Scientist: What is the starting design, and how does it sit?

Colleague: It is a nanobody against a Vibrio acetyltransferase, with residues numbered sequentially along each chain. Every structure here, like every gain or loss in binding, is a computational estimate rather than a measurement.

Scientist: The target sequence is MLSTQNLLLKPVSDSDLDIYLEILGSDTLTKYLPKGAAYSEEEITRYASNRVAHWQHGYGSYIIYEKNNSSKKLGYVGVEQCAEPAFSDVRYAIVPGYQGKGYVFEAAHAVIEHTFQTTQLEKIYGVALKQNLASLAIIKKLGMTTDTNTALYGDVADLETYSIERG

The starting nanobody is EVQLVESGGGLVQPGGSLRLSCVGSGRFSRKGIYGWYRQAPGQEPEFLARIDRKDKTKYADSVKGRFTISRDLAKSTVYLQMDYLKPEDTAVYYCNAFDKEIFDHAWGQGTQVTVSS

This is the structural model for those sequences.
Amino acid sequence: MLSTQNLLLKPVSDSDLDIYLEILGSDTLTKYLPKGAAYSEEEITRYASNRVAHWQHGYGSYIIYEKNNSSKKLGYVGVEQCAEPAFSDVRYAIVPGYQGKGYVFEAAHAVIEHTFQTTQLEKIYGVALKQNLASLAIIKKLGMTTDTNTALYGDVADLETYSIERG
Amino acid sequence: EVQLVESGGGLVQPGGSLRLSCVGSGRFSRKGIYGWYRQAPGQEPEFLARIDRKDKTKYADSVKGRFTISRDLAKSTVYLQMDYLKPEDTAVYYCNAFDKEIFDHAWGQGTQVTVSS
């Protein structure tokens, strides 16, 4: 569990399917993902299960809570292996009622720093579709810079790739 | 919506060989990233091999030199050639592929390999 100025970040577990259903089941929140639409329940169940399993590698995804309301799940943030496991990227999402508070940046910054401290990763990537301006703004605020390593996800159109090196 | 089908499993004697096949359909790219894993009862899944878009391969130490991943683009099929099989290779073998639409992996249903005399 990680603690930040405003947040508690708890490693994802089997009990967290509900927040993944809420976020990935939303057309609005998935609009700027490659599918461009809500995921099916089967897809979301698989997605959540894969996040829990990734912790076998010693790093992964967290559920975001406010410190003063630790019973409400706000979203998720994590660093996980890409399709090519030599690379890892940061992923995040937060429910609409808590967007615009700086929480995604606060959570992502903390997870990236902790992941560098507890692993041997030299570099963490950030990727987003070019029309996902909110995510690109967070990536740039995290200090990530353009990276031309297209091997991460290969053939996804309009995907912009950034990275940050261990400090 | 995403379909991966493994085949080629069966019973084989120690020291024998098997060739597993994984056929992808739907939205999977023939030149996409594919991998092979196995899981024995009561154990965590084990990575075995991966082939990337440029046909670069990677193997787990436990199978390096005995297993070979390859693909046939014309048949949309990824193969795992398994040589010098041992009883500890007994498991259900799964292929997976990266599903770029959901930015995550998808799995086949698996094929049983049993190495026994």
């Amino acid at each position: 569990m990680l603690s930040t100025q405003n947040l508690l970040l708890k490693p994802v577990s089997d009990s967290d399917l509900d927040i993944y259903l809420e976020i990935l089941g939303s057309d609005t929140l998935t609009k700027y993902l490659p599918k461009g639409a809500a995921y099916s329940e089967e897809e979301i169940t698989r997605y959540a299960s894969n996040r829990v399993a990734h912790w076998q590698h010693g790093y992964g995804s967290y559920i975001i809570y406010e410190k003063n309301n630790s019973s409400k799940k706000l979203g998720y943030v994590g660093v996980e292996q890409c399709a090519e496991p030599a690379f890892s990227d940061v992923r995040y999402a937060i429910v609409p009622g808590y967007q615009g508070k700086g929480y995604v940046f606060e959570a992502a910054h903390a997870v990236i720093e902790h992941t560098f401290q507890t692993t041997q990763l030299e570099k963490i990537y950030g990727v987003a579709l070019k029309q996902n301006l909110a995510s690109l703004a967070i990536i740039k605020k995290l200090g990530m810079t353009t990276d031309t390593n297209t091997a991460l996800y290969g053939d996804v159109a309009d995907l912009e790739t950034y990275s940050i090196e261990r400090g | 919506e995403v379909q991966l089908v493994e085949s080629g499993g069966g019973l084989v004697q120690p020291g024998g060989s098997l060739r597993l096949s994984c056929v992808g359909s739907g939205r999977f790219s023939r030149k996409g990233i594919y991998g092979w894993y196995r899981q024995a009862p009561g154990q965590e899944p084990e990575f075995l091999a991966r082939i990337d878009r440029k046909d670069k391969t990677k193997y787990a130490d436990s199978v390096k030199g005995r297993f070979t991943i390859s693909r046939d683009l014309a048949k949309s099929t990824v193969y795992l050639q398994m040589d010098y099989l041992k009883p500890e290779d007994t498991a259900v073998y799964y292929c997976n592929a990266f599903d770029k639409e959901i930015f995550d992996h998808a799995w086949g249903q698996g094929t049983q390999v049993t190495v026994s005399s």

Colleague: Its CDR3 loop makes most of the contacts. There, F103 nestles among target P34, R91, V127, Y153 and L159, while D99, K100 and D104 form salt bridges with target R46, D155 and R51, respectively. Binder R27 in CDR1 pairs with target E43, and binder R50 and R53 in CDR2 meet target P85 and D155.

Scientist: What happens with F to Y at position 98, E to T at 101 and I to V at 102?

Colleague: This step is predicted to diminish binding sharply. In the baseline, F98 rests on target A83 and Y153, E101 shares a backbone hydrogen bond with target K35, and I102 lies against target Y39 and E43. The variant has no reliable pose, so I can't describe new contacts or blame one mutation.

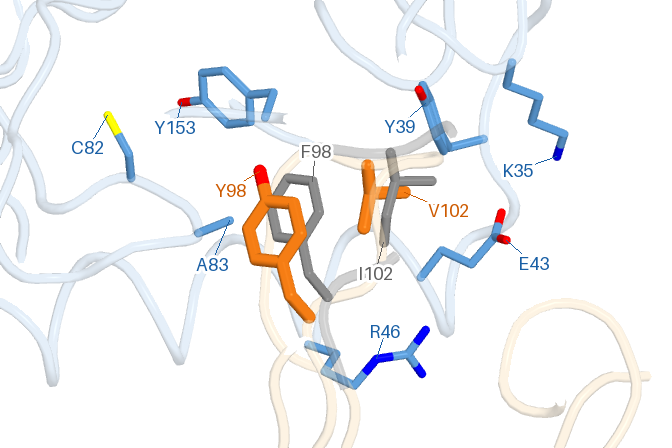
F to Y at 98 and I to V at 102 near target Y39, A83 and Y153, with old side chains gray, new ones orange and target residues blue. Each close-up shows one of several predicted models, with close polar atoms joined by dashes; the description keeps to bonds found in a majority of the models.

Scientist: And R to S at position 53, F to Y at 98 and D to E at 104?

Colleague: They are expected to hurt badly, leaving the pose uncertain. Serine cannot keep R53's salt bridge to target D155, and glutamate lengthens a side chain that hydrogen-bonds to target N50 and pairs with R51. Either could matter, as could tyrosine's added hydroxyl.

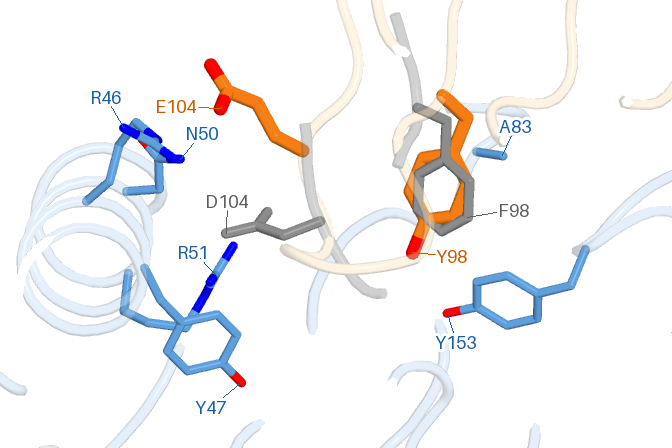
D to E at 104 and F to Y at 98, with target N50, R51 and Y153.

Scientist: What about I to V at position 33, I to L at 102 and D to Q at 104?

Colleague: The combination is computed to be very unfavorable, with no dependable placement. I33 in CDR1 only grazes target A83 and E84, and leucine reshapes the side chain facing target Y39. Glutamine removes the charge that pairs with target R51, a plausible but unproven cause.

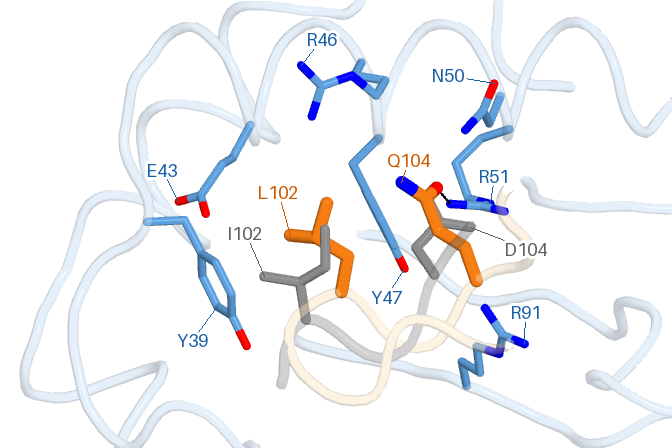
D to Q at 104 and I to L at 102, with target Y39, N50 and R51.

Scientist: Suppose we take F to K at position 98, E to L at 101 and F to Q at 103.

Colleague: That is predicted to impair binding severely, and no clear pose emerges. Both phenylalanines pack against target Y153 in the baseline, so replacing them with polar side chains probably sacrifices hydrophobic contact. Leucine's effect can't be separated out.

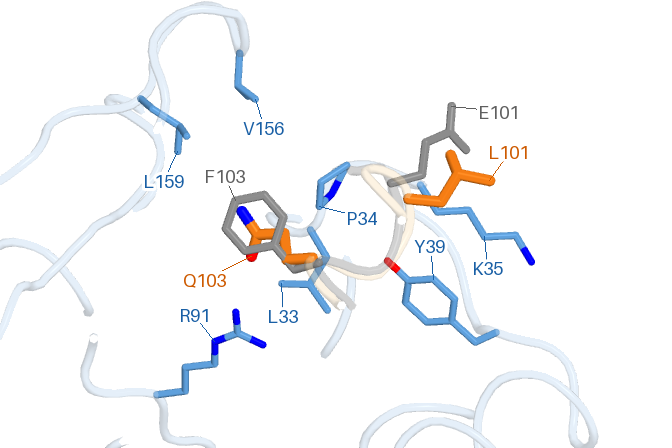
F to Q at 103 and E to L at 101, with target P34, K35 and R91.

Scientist: How do F to I at position 98, I to V at 102 and D to W at 104 fare?

Colleague: They are predicted to be very harmful. Positions 98 and 102 get smaller, while a bulky neutral ring replaces the aspartate beside target N50 and R51. Lost packing, lost charge or crowding could each contribute, but the pose is too uncertain to say.

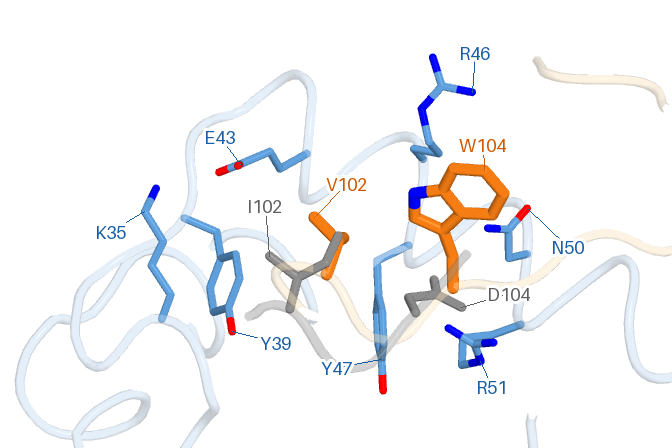
I to V at 102 and D to W at 104, with target Y39, N50 and R51.

Scientist: What of R to T at position 53, F to D at 103 and H to N at 105?

Colleague: This step is expected to hurt greatly and gives no trustworthy pose. Threonine gives up the salt bridge to target D155, and aspartate brings charge to F103's largely hydrophobic site. H105, in CDR3, only brushes the target, around N50 and C82.

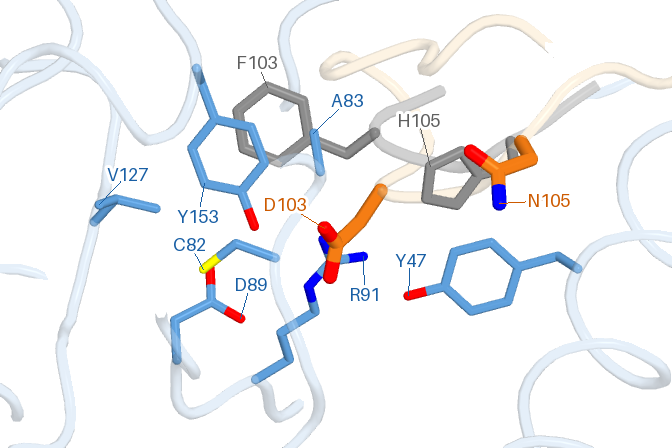
F to D at 103 and H to N at 105, overlaid on the baseline's pose, with target C82, R91 and Y153.

Scientist: And D to E at position 104 alone?

Colleague: It is predicted to diminish binding drastically, with no settled pose. D104 lies against target Y47, hydrogen-bonds to N50 and pairs with R51. Glutamate keeps the charge but adds a methylene, so I infer that this site needs the right reach too. This mutation could by itself account for the earlier step that included it.

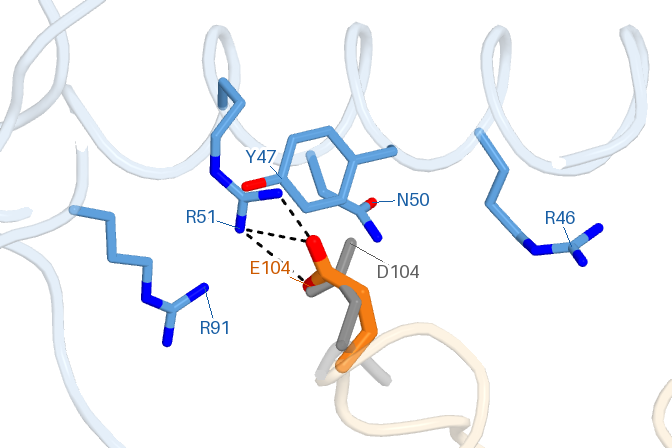
D to E at 104, with target Y47, N50 and R51.

Scientist: What comes of E to R at position 101, F to D at 103 and H to N at 105?

Colleague: The set is computed to be strongly unfavorable, and its placement is unresolved. Arginine reverses the charge near target K35, although E101's bond there uses only backbone. Aspartate again removes the ring at 103, but the causes are entangled.

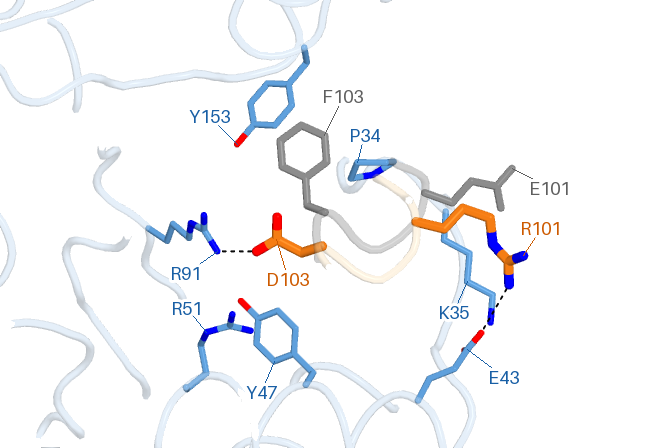
F to D at 103 and E to R at 101, with target K35, R91 and Y153.

Scientist: How about S to G at position 29, R to I at 50 and R to F at 53?

Colleague: They are predicted to boost binding greatly and become the baseline. Position 50 moves from target P85 to pack on E84, and F53 trades a salt bridge for packing on target G154 and D155. Position 29, in CDR1, has no lasting contact before or after.

Elsewhere, binder I33 gains target Y153, and framework Q39 and P45 reach target Q56 and H57, while binder D99 loses its salt bridge to target R46. The broader footprint may explain the gain, as may binder R27 no longer facing the like-charged R46.

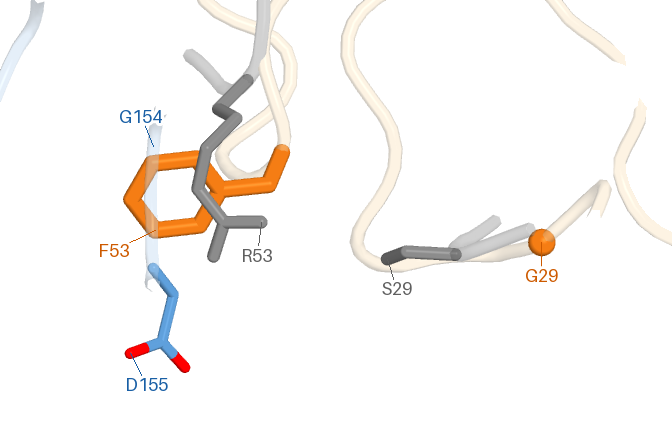
R to F at 53 and S to G at 29, with target G154 and D155.

Scientist: From there, what does F to D at position 103 do?

Colleague: On its own it is predicted to be severely harmful, leaving no credible pose. The baseline's ring touches target P34, R91, V127, Y153, V156 and L159. A short, charged side chain presumably cannot fill that space and is costly to bury, even near R91.

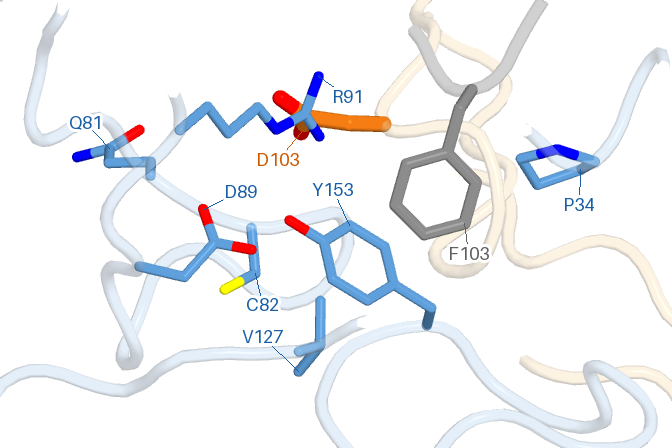
F to D at 103, overlaid on the baseline's pose, with target P34, R91, V127 and Y153.

Scientist: And D to E at position 52, I to V at 102 and D to E at 104?

Colleague: These are expected to hurt substantially, and the pose is again indeterminate. D52 in CDR2 has no stable contact, and valine shortens the side chain against target Y39. Glutamate at 104, by target N50 and R51, is the likeliest cause, given its earlier result alone.

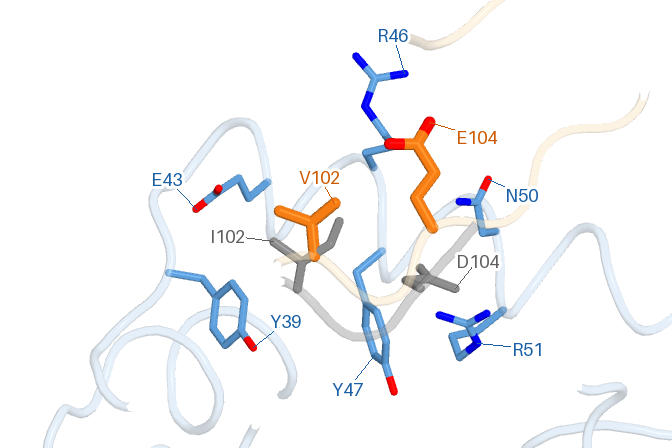
D to E at 104 and I to V at 102, with target Y39, N50 and R51.

Scientist: What about just H to N at position 105?

Colleague: That is predicted to improve binding, and it joins the baseline. N105 keeps the backbone hydrogen bond to target N50 but loses histidine's bond to the target C82 backbone and its packing on A83. Binder I33 now touches A83, binder K100 swaps a bond to the backbone of target D155 for a salt bridge, and binder D104 stops packing on N50. The smaller residue may let its neighbors settle, though the contacts don't clearly explain the gain. The earlier losses involving N105 probably came from its companions.

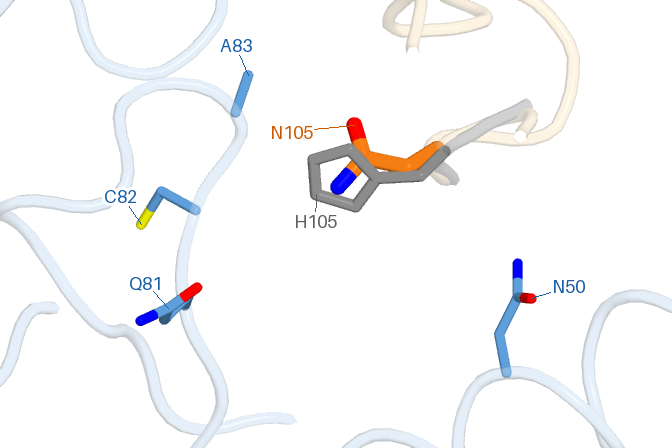
H to N at 105, with target N50, C82 and A83.

Scientist: How do I to R at position 50, E to Y at 101 and F to D at 103 turn out?

Colleague: They are predicted to impair binding heavily, with no convincing pose. In the baseline, I50 packs on target E84 and E101 on target K35. Losing the ring at 103 is probably enough, so we learn little about those other positions.

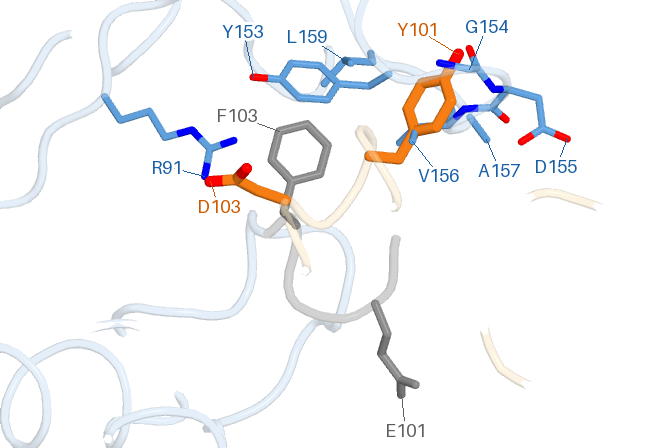
F to D at 103 and E to Y at 101, overlaid on the baseline's pose, with target R91, Y153 and L159.

Scientist: And F to L at position 98, E to D at 101 and I to L at 102?

Colleague: This step is computed to be highly unfavorable. L98 keeps target Y153 but loses A83. D101 still packs on target K35, but its backbone bond moves from K35 to Y39. L102 keeps packing on target Y39, loses its own backbone bond there and exchanges E43 for Y47. Binder I33, Q39 and P45 also let go of target A83, Q56 and H57, so the shrinking footprint may be responsible.

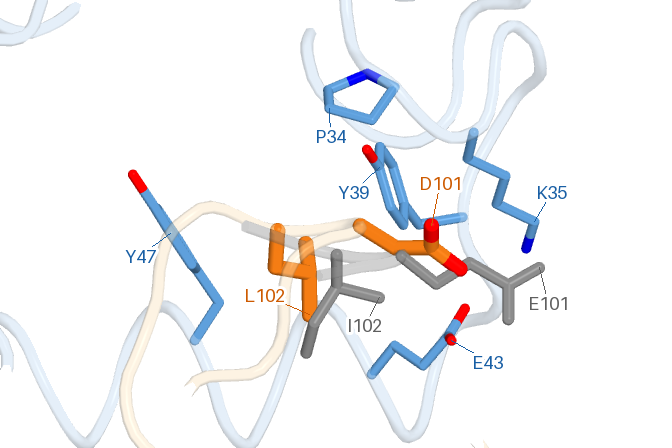
I to L at 102 and E to D at 101, with target K35, Y39 and Y47.

Scientist: What about F to N at position 53, K to R at 58 and I to L at 102?

Colleague: Together they are predicted to be helpful and are carried forward. N53 replaces packing with a hydrogen bond to target D155. In CDR2, R58 forms a salt bridge with target E84, which lysine hardly reached. L102 again leaves target E43 for Y47 while packing on Y39, and binder E101 takes over the backbone bond to Y39. Binder K100 loses its salt bridge to target D155 and its packing on V156. The new polar contacts may outweigh those losses, but no mutation is isolated. Leucine at 102 is at least tolerated in this company.

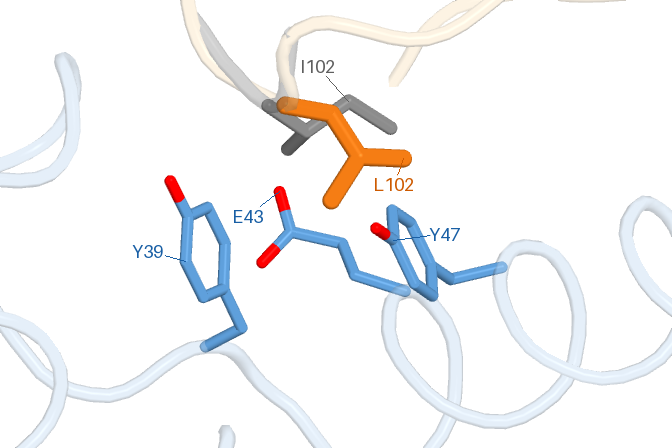
I to L at 102, with target Y39, E43 and Y47.

Scientist: Which design is best overall?

Colleague: This one, with a confidently modelled interface and a large predicted gain over the start. It carries G29, I50, N53, R58, L102 and N105, and its sequence is EVQLVESGGGLVQPGGSLRLSCVGSGRFGRKGIYGWYRQAPGQEPEFLAIIDNKDKTRYADSVKGRFTISRDLAKSTVYLQMDYLKPEDTAVYYCNAFDKELFDNAWGQGTQVTVSS

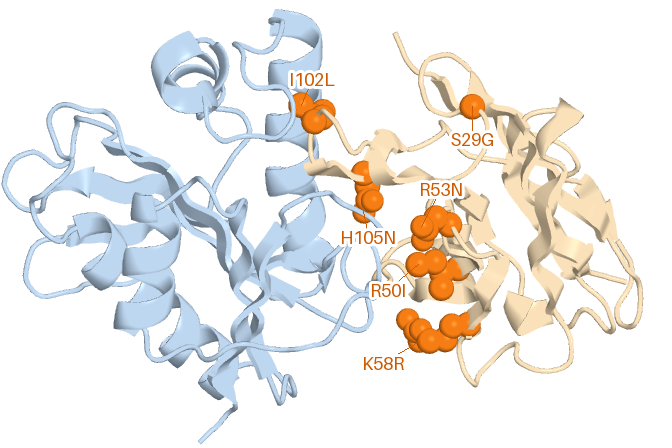
The whole final complex, with the target pale blue, the binder pale orange and side chains that differ from the start as orange spheres.

Scientist: So what does this target want from a binder?

Colleague: The predictions favor a CDR3 anchored by the aromatic F103 in the site around target P34, V127 and Y153, and by the short acidic D104 at target N50 and R51. They favor asparagine over histidine at 105, and accommodate isoleucine or leucine at 102 against target Y39. F98 seems worth keeping against target A83 and Y153, though it never changes alone.

On evidence from combined mutations, they also favor CDR2 meeting the target's acidic loops with I50 and R58 at E84 and N53 at D155, supported by framework contacts at target Q56 and H57. Above all, they argue against putting aspartate at 103 or lengthening 104, even with its charge preserved.